Antibody mutations against a Brevundimonas DUF6894 protein

The target is a DUF6894 family protein from Brevundimonas, possibly a single domain of it.

Target sequence: MASYHYAVTGIAPPTHLTVEAVDDRSANRDAVRFLAELLRDLAVSDCDGSGVRVEVRNAGGDLLGYAVASWSFSADMPDSDGRVPPAPELRR

Starting antibody Fv: VH: EVQLVQSGAEVKKPGESLKISCKGSGYTFTDYWIGWVRQMPGKGLEWMGVIYPYDSDTRYSPSFQGQVTISADKSISTAYLQWSSLKASDTAMYYCARILLQISGEGLIDGLDVWGKGTTVTVSS VL: QSVLTQPPSASGTPGQRVTISCSGSSSNIRYRYVYWYQQLPGTAPKLFIYRDNRRLSGVPDRFSGSKSGTSASLAISGLRSEDEADYYCAASQIITNHRVFGTGTKVTVL

A model of the two together, with the target as the first chain:
């Protein structure tokens, strides 16, 4: 088991946590699962935001990747040909 | 063994200040959120707030915002709960607890898995 | 803000099944995991049930959790005198790392 750090942005307040996983692949997979739990929480709380990101770092601070979700419920879509706008850029 | 060791019982008068402690051992203290729970005599459990000792990210229950200060000193693996001016209504048992946070294919766990034995605070004139 | 409501008491004789309810809203119960804590007299609470129905290691299998709609339940089968305690349900809010405890249920063994 090794320690990994998830940094969550796109919500207020931003949050972070330490998780344990057997390897990097497992930590990355668990970040997607954690994102799913965050979306459940957002759906029942307040829908002010338009996206959320979970960044994954190992114990040494190396960025392994991230998982991101975005949403829009506007009739004024920027692209009238039916395409969904690009996911919003989420910053730390 | 994972343990949270709390400071001893306190008997105080209204208006006095107080800082009680919760020392973690047997695990990496900075990796876990530490929460504080009040239990007034004969009453239920009340969530007060939480701190992440690594960077002191601190969050309060609305009922306790501005009423207490939660802090930590990660160099000695210790969290604190502090009052600047005690009231008789602060008479209670105060627990610290570690937040277990695990993610699995079945979902998230965020339970209070390790508790201190509590610090009794009595405020009377 | 939010409240999880439990009956103030429940009782049974040794060997009976006792059930404790925990009522809330969809935002507290239906869409979130429910946890159960046992508090023996004069001691700190202990986590017994996590993720609605999972027992923590060392918890007897006569304790079980369940959830339906906006209500959760803790059941104690084969009630024993050592089960006499206060029981609290709880739920959490991930975004704020905030928790809500139930009002508590005192279980008495007759």
């Amino acid at each position: 088991m090794a320690s990994y750090h998830y940094a969550v942005t796109g919500i207020a307040p931003p949050t972070h946590l330490t998780v344990e996983a057997v390897d990097d692949r497992s930590a990355n997979r668990d970040a997607v699962r954690f994102l799913a739990e965050l979306l459940r929480d957002l759906a029942v709380s307040d829908c002010d935001g338009s996206g959320v990101r979970v960044e994954v770092r190992n114990a040494g601070g190396d960025l392994l990747g991230y998982a991101v979700a975005s949403w829009s419920f506007s009739a004024d879509m920027p692209d009238s040909d039916g395409r969904v706008p690009p996911a919003p850029e989420l910053r730390r | 063994e994972v343990q949270l060791v709390q400071s001893g019982a306190e008997v105080k008068k209204p208006g006095e200040s107080l800082k009680i402690s919760c020392k973690g051992s047997g695990y990496t203290f900075t990796d876990y959120w530490i929460g504080w729970v009040r239990q007034m005599p004969g009453k239920g459990l009340e969530w007060m707030g939480v701190i992440y000792p690594y960077d002191s990210d601190t969050r309060y229950s609305p009922s306790f915002q501005g009423q207490v200060t939660i802090s930590a000193d990660k160099s000695i693996s210790t969290a604190y709960l502090q009052w600047s001016s005690l009231k008789a209504s602060d008479t209670a048992m105060y627990y610290c607890a570690r937040i277990l946070l695990q993610i699995s294919g079945e979902g998230l766990i965020d339970g209070l898995d390790v508790w201190g034995k509590g610090t009794t605070v009595t405020v009377s004139s | 803000q939010s409240v999880l409501t439990q009956p103030p008491s429940a009782s049974g004789t040794p060997g009976q099944r006792v059930t404790i309810s925990c009522s809330g809203s969809s935002s507290n119960i239906r869409y979130r995991y429910v946890y159960w804590y046992q508090q023996l007299p004069g001691t700190a609470p202990k986590l017994f049930i996590y993720r609605d129905n999972r027992r923590l290691s060392g918890v007897p299998d006569r304790f079980s959790g369940s959830k339906s709609g906006t209500s959760a339940s803790l059941a104690i089968s084969g009630l024993r005198s050592e089960d006499e305690a206060d029981y609290y349900c709880a739920a959490s809010q991930i975004i704020t790392n905030h928790r809500v405890f139930g009002t508590g249920t005192k279980v008495t063994v007759l």

The site spans a strand around H16 to E20, a helical face from D30 to V44, and nearby loops. Antibody residues are marked HC (heavy chain) or LC (light chain), and unmarked residues are the target's. Numbering is sequential along each chain.

Nothing here is measured in a lab: structures and outcomes alike come from a computer model. Each candidate is made from, and compared with, the template, the best design so far.

What do HC I103G, HC G105P, LC R32L and LC Q93D do? HC I103, in CDR-H3, rests against Y6, D30, R33 and F34, and HC G105 grazes R33. LC R32 forms a salt bridge with D41 and, like LC Q93, hydrogen-bonds to S45.

Prediction: The candidate is far less likely to bind, by the model, and cannot be placed reliably. Losing both a buried side chain and a charge pair is a plausible cause.

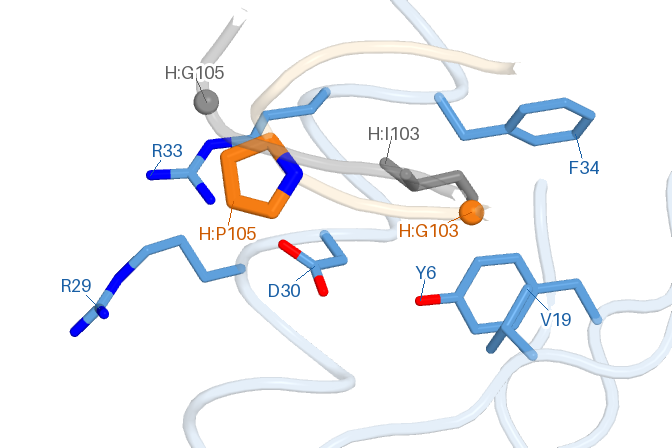
HC I103G and HC G105P overlaid on the template's pose near Y6, D30, R33 and F34, with old side chains gray, new ones orange and target residues blue. Each close-up shows one of several predicted models, with close polar atoms joined by dashes; the description keeps to bonds found in a majority of the models.

What about LC R30W, in CDR-L1, where the arginine only brushes R40?

Prediction: The modelled chance of binding is about the same, and the template stays. Tryptophan also just brushes R40, while HC S104 gains a backbone hydrogen bond to R33. The position seems peripheral.

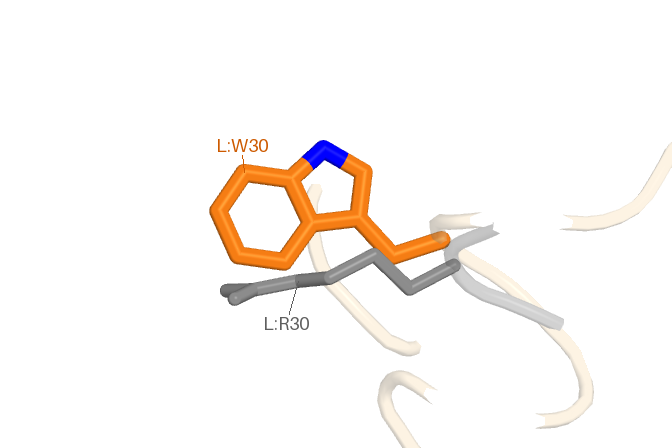
LC R30W, with no target residue close enough to draw.

How does LC I95Y fare? This CDR-L3 isoleucine nestles against I11 and L42.

Prediction: It is probably less likely to bind, by the model. Tyrosine leaves those partners and only skims T15, L38 and D41, suggesting that the ring fits this hydrophobic spot poorly.

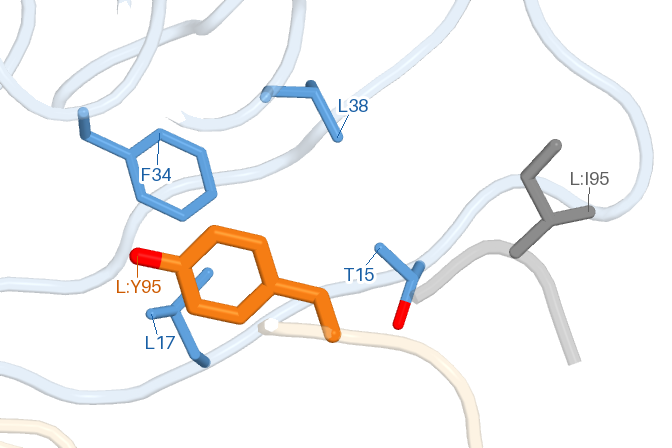
LC I95Y near T15, L17, F34 and L38, with the old binder overlaid on the new pose.

What follows from HC G107D, LC S27E, LC Y31F and LC Y33W? HC G107 grazes E37, LC S27 grazes V44, and LC Y33 lightly meets E37 and R40. LC Y31 leans on V44 and hydrogen-bonds to R40 through its backbone.

Prediction: By the model, binding is less likely. LC W33 hydrogen-bonds to E37 and lies against it and R40, and the backbones of HC D107 and HC G105 bond to R33. LC F31 loses the bond to R40. That loss, or added acids near an acidic helix, may outweigh the gains.

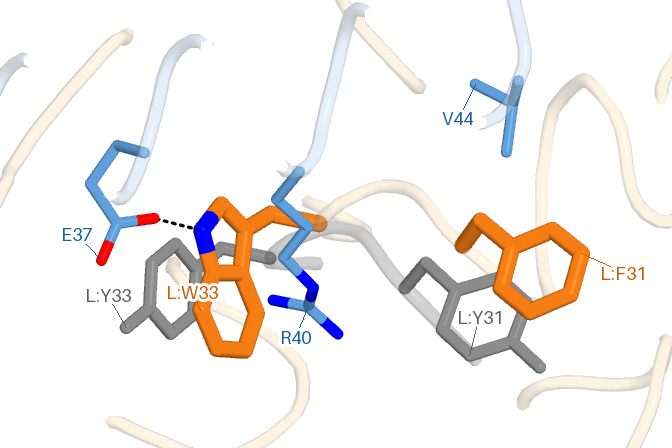
LC Y33W and LC Y31F with E37, R40 and V44.

And HC D55N, HC S104H, HC L108V and LC R32Y? HC D55 hydrogen-bonds to H16, HC S104 brushes R33, HC L108 covers F34 and E37, and LC R32 engages D41 and S45.

Prediction: This candidate is less likely to bind, by the model, which finds no dependable placement. Tyrosine cannot replace the salt bridge and valine has less reach than leucine, so either may contribute.

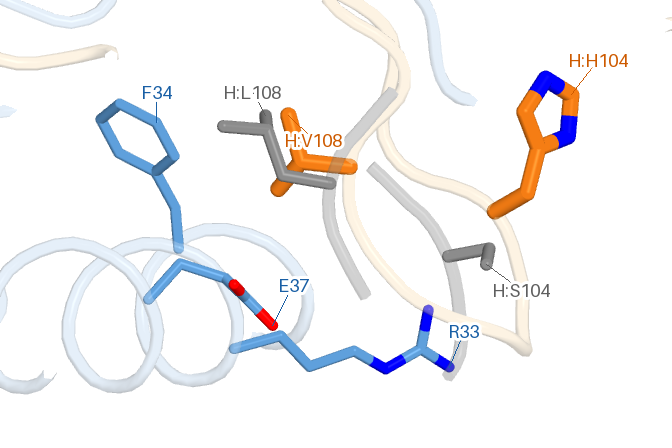
HC L108V and HC S104H with R33, F34 and E37.

What happens with HC R59A, HC L101A, HC I103V and LC Y31W? HC R59 lies along P13 and bonds to the P14 backbone, and HC L101 touches L17. HC I103 sits by F34 and its neighbours, and LC Y31 meets R40 and V44.

Prediction: Binding becomes far less likely, by the model, and the pose is uncertain. Trimming the HC side chains together probably leaves gaps against the target.

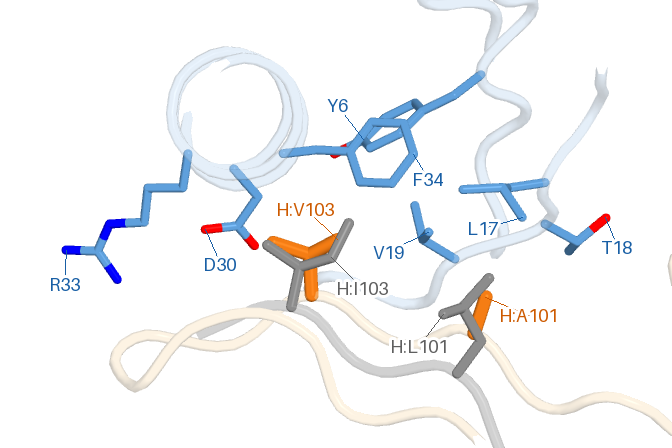
HC I103V and HC L101A with Y6, L17, V19, D30, R33 and F34.

How about HC R59L, LC R32D, LC I94Y and LC I95K? The arginines hold the P14 backbone and D41, respectively. LC I94 lies against F34, E37, L38 and D41, and LC I95 against I11 and L42.

Prediction: The model makes this one far less likely to bind and settles on no pose. Aspartate would face the like-charged D41, and lysine would bring charge into a greasy patch, both plausible penalties.

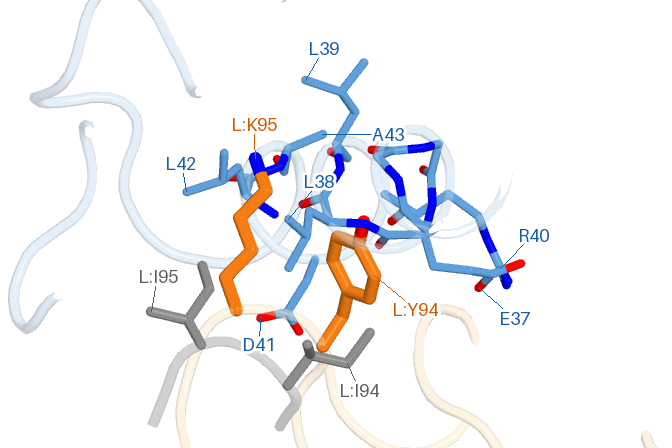
LC I94Y and LC I95K overlaid on the template's pose near F34, E37, L38, D41 and L42.

What does HC S104Q do alone, given that the serine makes only glancing contact with R33?

Prediction: It is less likely to bind, by the model. Glutamine finds no lasting partner, though the HC G105 backbone bonds to R33. These contacts do not explain the drop.

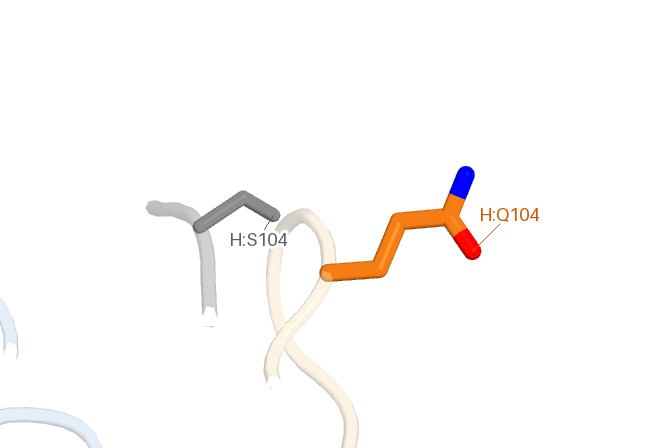
HC S104Q, with no target residue near enough to show.

What comes of HC L101F, LC S27V, LC Y31H and LC I94V? HC L101 touches L17, LC S27 skims V44, and LC Y31 meets R40 and V44. LC I94 lies on the helix, its backbone bonded to D41.

Prediction: The candidate is far less likely to bind, by the model, with no trustworthy pose. Crowding at L17 or thinner cover over the helix could be responsible.

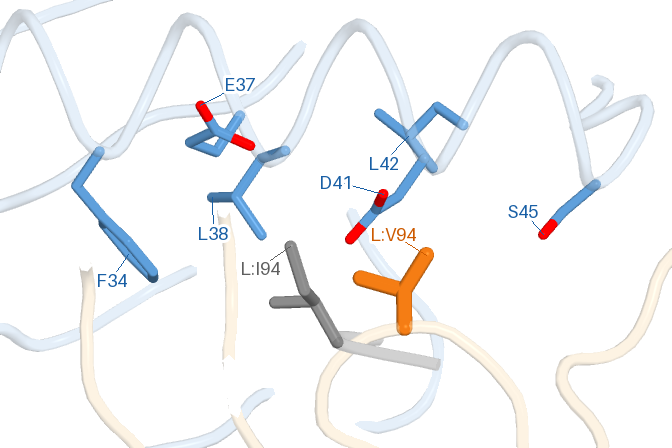
LC I94V with F34, E37, L38 and D41.

What about HC I103N alone, replacing the isoleucine that contacts Y6, D30, R33 and F34?

Prediction: By the model it is less likely to bind, and its placement becomes unreliable. Asparagine is similar in size but polar, so this spot appears to need a nonpolar side chain.

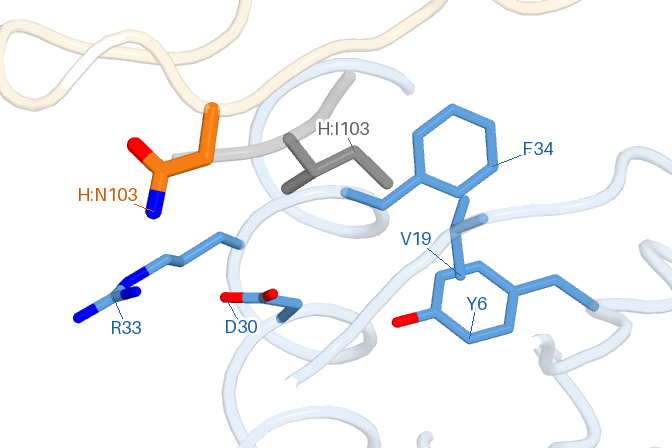
HC I103N overlaid on the template's pose near Y6, V19, D30, R33 and F34.

How does HC L100Y fare, at a CDR-H3 leucine with no consistent target contact?

Prediction: The candidate is more likely to bind, by the model, and becomes the template. Tyrosine has no consistent contact either, so the interface offers no direct explanation. It may help shape the loop.

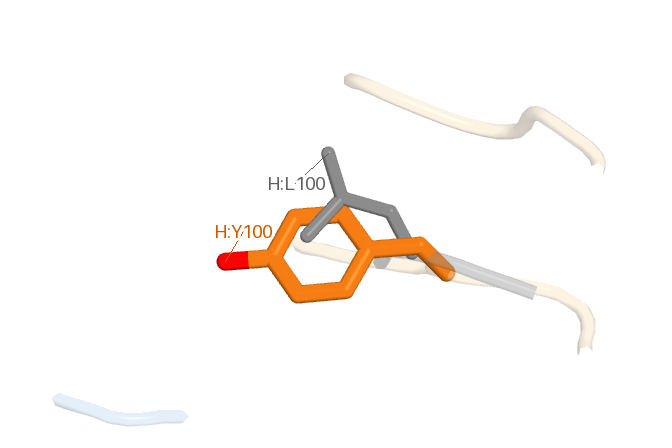
HC L100Y, with no target residue in drawing range.

What do HC T30A, HC I109Y, LC Y31I and LC Q93E do? Neither HC residue holds a contact. LC Y31 meets R40 and V44, and LC Q93 now just grazes D41.

Prediction: Binding is more likely, by the model, and all four mutations enter the template. LC I31 keeps the backbone bond to R40 and lies against both R40 and V44, while the other new residues touch little or nothing. HC Y100 now hydrogen-bonds to E20, HC Q102 rests on E20, and LC Y33 bonds to R40. Contacts lapse between HC R59 and P13, HC Q102 and T18, and HC L108 and F34. The interface seems to resettle, and no single mutation can be credited.

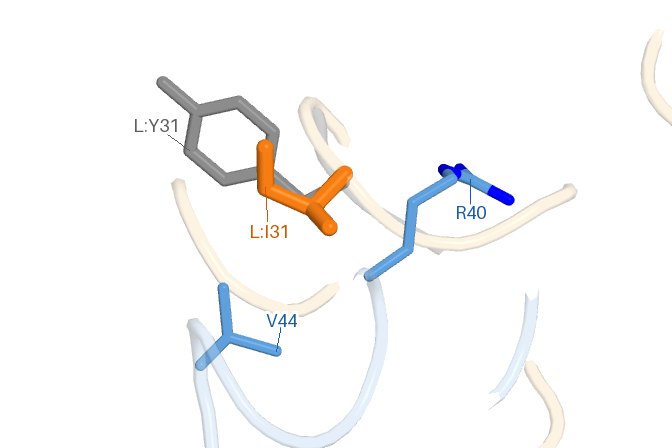
LC Y31I with R40 and V44.

What happens with HC D31L, HC L108F, LC I31F and LC R32N? HC D31 touches and backbone-bonds to T18, HC L108 rests on E37, LC I31 covers R40 and V44, and LC R32 pairs with D41.

Prediction: This candidate is far less likely to bind, by the model, and lacks a credible pose. The missing salt bridge is again a suspect, as are the bulky rings.

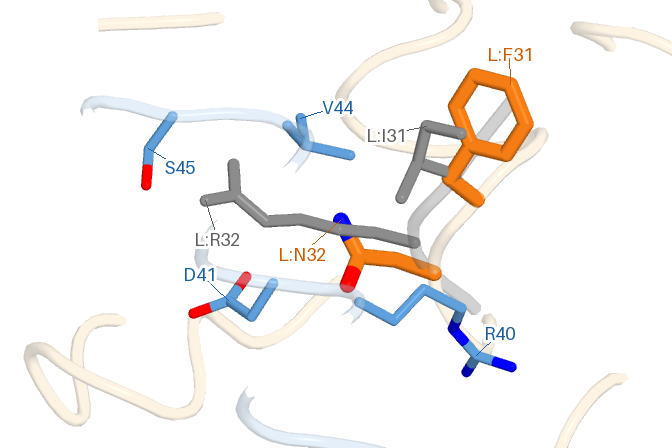
LC I31F and LC R32N with R40, D41, V44 and S45.

And HC Q102L, where the glutamine lies against E20 and hydrogen-bonds to its backbone?

Prediction: The model finds it less likely to bind. Leucine holds no contact and HC Y100 loses its bond to E20, although LC R32 gains contact with V44. A polar side chain apparently helps secure this end of the strand.

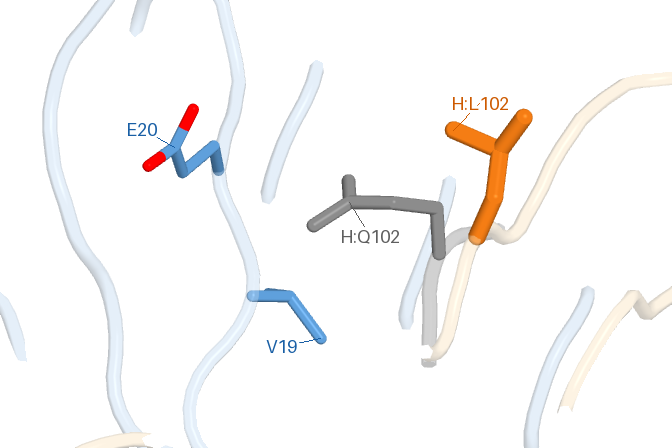
HC Q102L with V19 and E20.

What follows from HC R59H, HC I103W, LC I31W and LC R32P? HC R59 bonds to T15 and the P14 backbone, and HC I103 contacts D30, R33 and F34. LC I31 covers R40 and V44, and LC R32 pairs with D41.

Prediction: Binding is far less likely, by the model, and no pose is convincing. The tryptophans may be too large, and proline removes the charge while constraining CDR-L1.

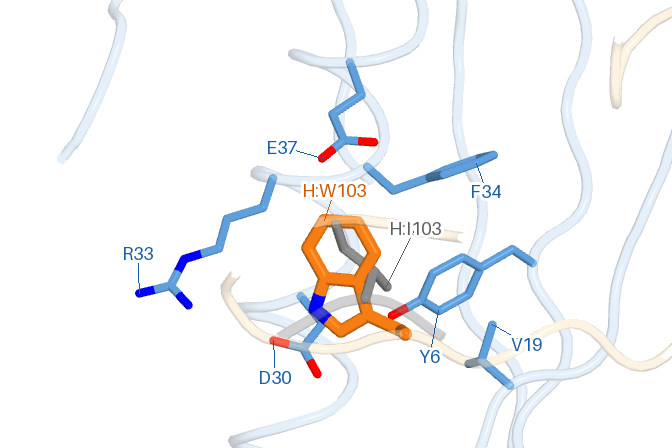
HC I103W with Y6, V19, D30, R33, F34 and E37.

How do HC E106G, HC D110F, LC N28D and LC Y33R fare? Only LC Y33 has steady contacts, lying against and hydrogen-bonding to E37 and R40.

Prediction: The candidate is more likely to bind, by the model, and all four are carried forward. HC F110 reaches L17, while HC G106 and LC D28 remain out of contact. LC R33 forms a salt bridge with E37, as does LC R51, though LC R33 also sits against the like-charged R40. HC Y32 gains contact with T18, and HC L101 with V19. Hydrogen bonds from HC Y52 to T18 and HC D55 to H16 go, as does the packing of HC Q102 against E20. Better charge matching and more hydrophobic cover probably outweigh those losses.

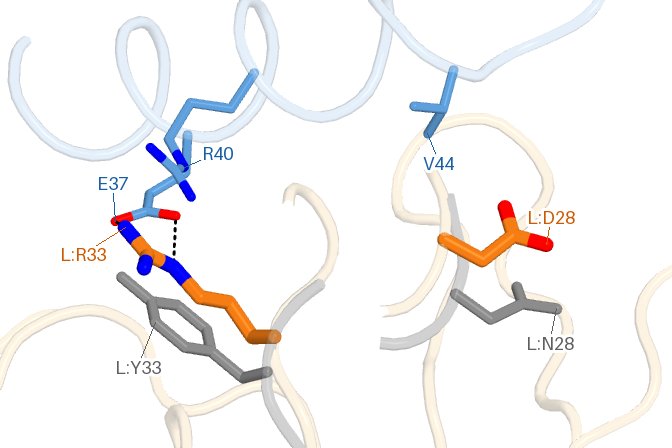
LC Y33R and LC N28D with E37, R40 and V44.

What about HC W33S, LC S27W, LC S92A and LC I94L? HC W33 hydrogen-bonds to the H16 backbone, LC S27 touches V44, LC S92 skims D41, and LC I94 lies along the helix.

Prediction: By the model, it is far less likely to bind. LC L94 and LC W27 keep the old contacts, but HC S33 and LC A92 make none. HC R59 lets go of P14 and HC F110 of L17, while other contacts shift around T18 to E20. Removing the tryptophan plausibly loosens the grip on the strand.

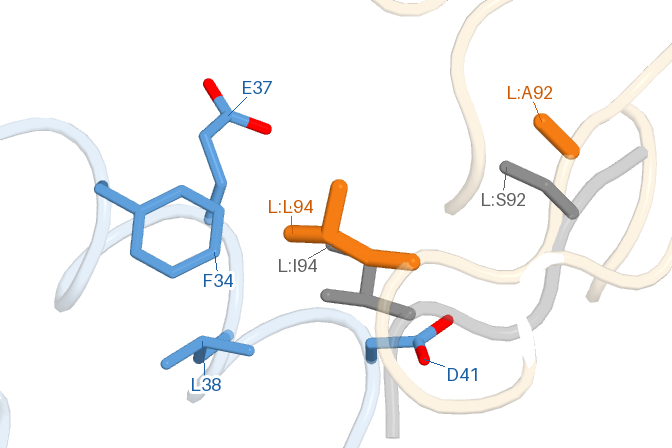
LC I94L and LC S92A with F34, E37, L38 and D41.

What comes of HC L108S, LC R30G, LC I95T and LC H98Y? HC L108 covers F34 and E37, LC R30 brushes R40, and LC H98 has no regular partner. LC I95 touches I11, L42 and C47, with backbone bonds to T15 and D41.

Prediction: The candidate is far less likely to bind, by the model. LC T95 holds only D41 and L42, and the other new residues make no steady contact. HC Y32 bonds to E20, but LC S27 leaves V44 and LC R33 no longer rests on R40. Swapping hydrophobic side chains for small polar ones is the likely cost.

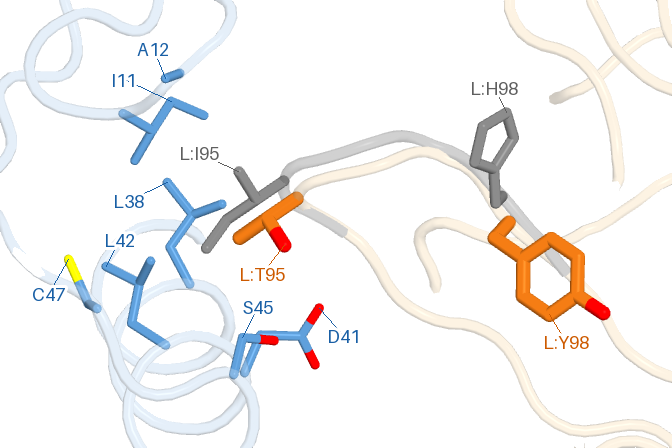
LC I95T and LC H98Y with I11, L38, D41, L42 and C47.

The best design carries HC T30A, L100Y, E106G, I109Y and D110F with LC N28D, Y31I, Y33R and Q93E. By the model it is far more likely to bind than the start, and its predicted interface is confident.

Final sequence: VH: EVQLVQSGAEVKKPGESLKISCKGSGYTFADYWIGWVRQMPGKGLEWMGVIYPYDSDTRYSPSFQGQVTISADKSISTAYLQWSSLKASDTAMYYCARIYLQISGGGLYFGLDVWGKGTTVTVSS VL: QSVLTQPPSASGTPGQRVTISCSGSSSDIRIRRVYWYQQLPGTAPKLFIYRDNRRLSGVPDRFSGSKSGTSASLAISGLRSEDEADYYCAASEIITNHRVFGTGTKVTVL

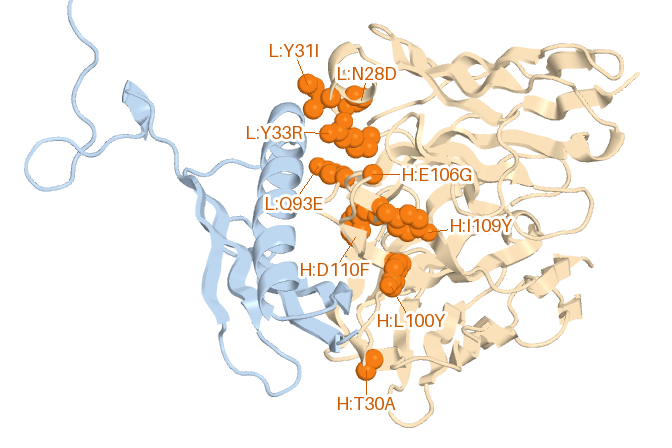
The whole final complex, with the target pale blue, the binder pale orange and side chains that differ from the start as orange spheres.

What does this target want from a binder? The predictions favor aliphatic side chains on its hydrophobic surface: HC I103 and HC L108 around F34, HC L101 over L17 and V19, LC I94 along the helix, and LC I95 by I11 and L42. The best design adds HC F110 at L17 and LC I31 at R40 and V44. It meets the helix's acids with arginines, LC R32 at D41 and LC R33 and LC R51 at E37. Along the strand and adjoining loop, the predictions favor hydrogen-bonding groups: HC R59 at P14 and T15, HC W33 at H16, and HC Y100 and HC Q102 near E20.

They disfavor a polar residue at HC 103, leucine at HC 102, glutamine at HC 104 and probably tyrosine at LC 95. Every candidate that replaces LC R32 or shrinks HC W33 or HC L108 also fares worse, but those mutations come in groups, so their individual roles remain inferred.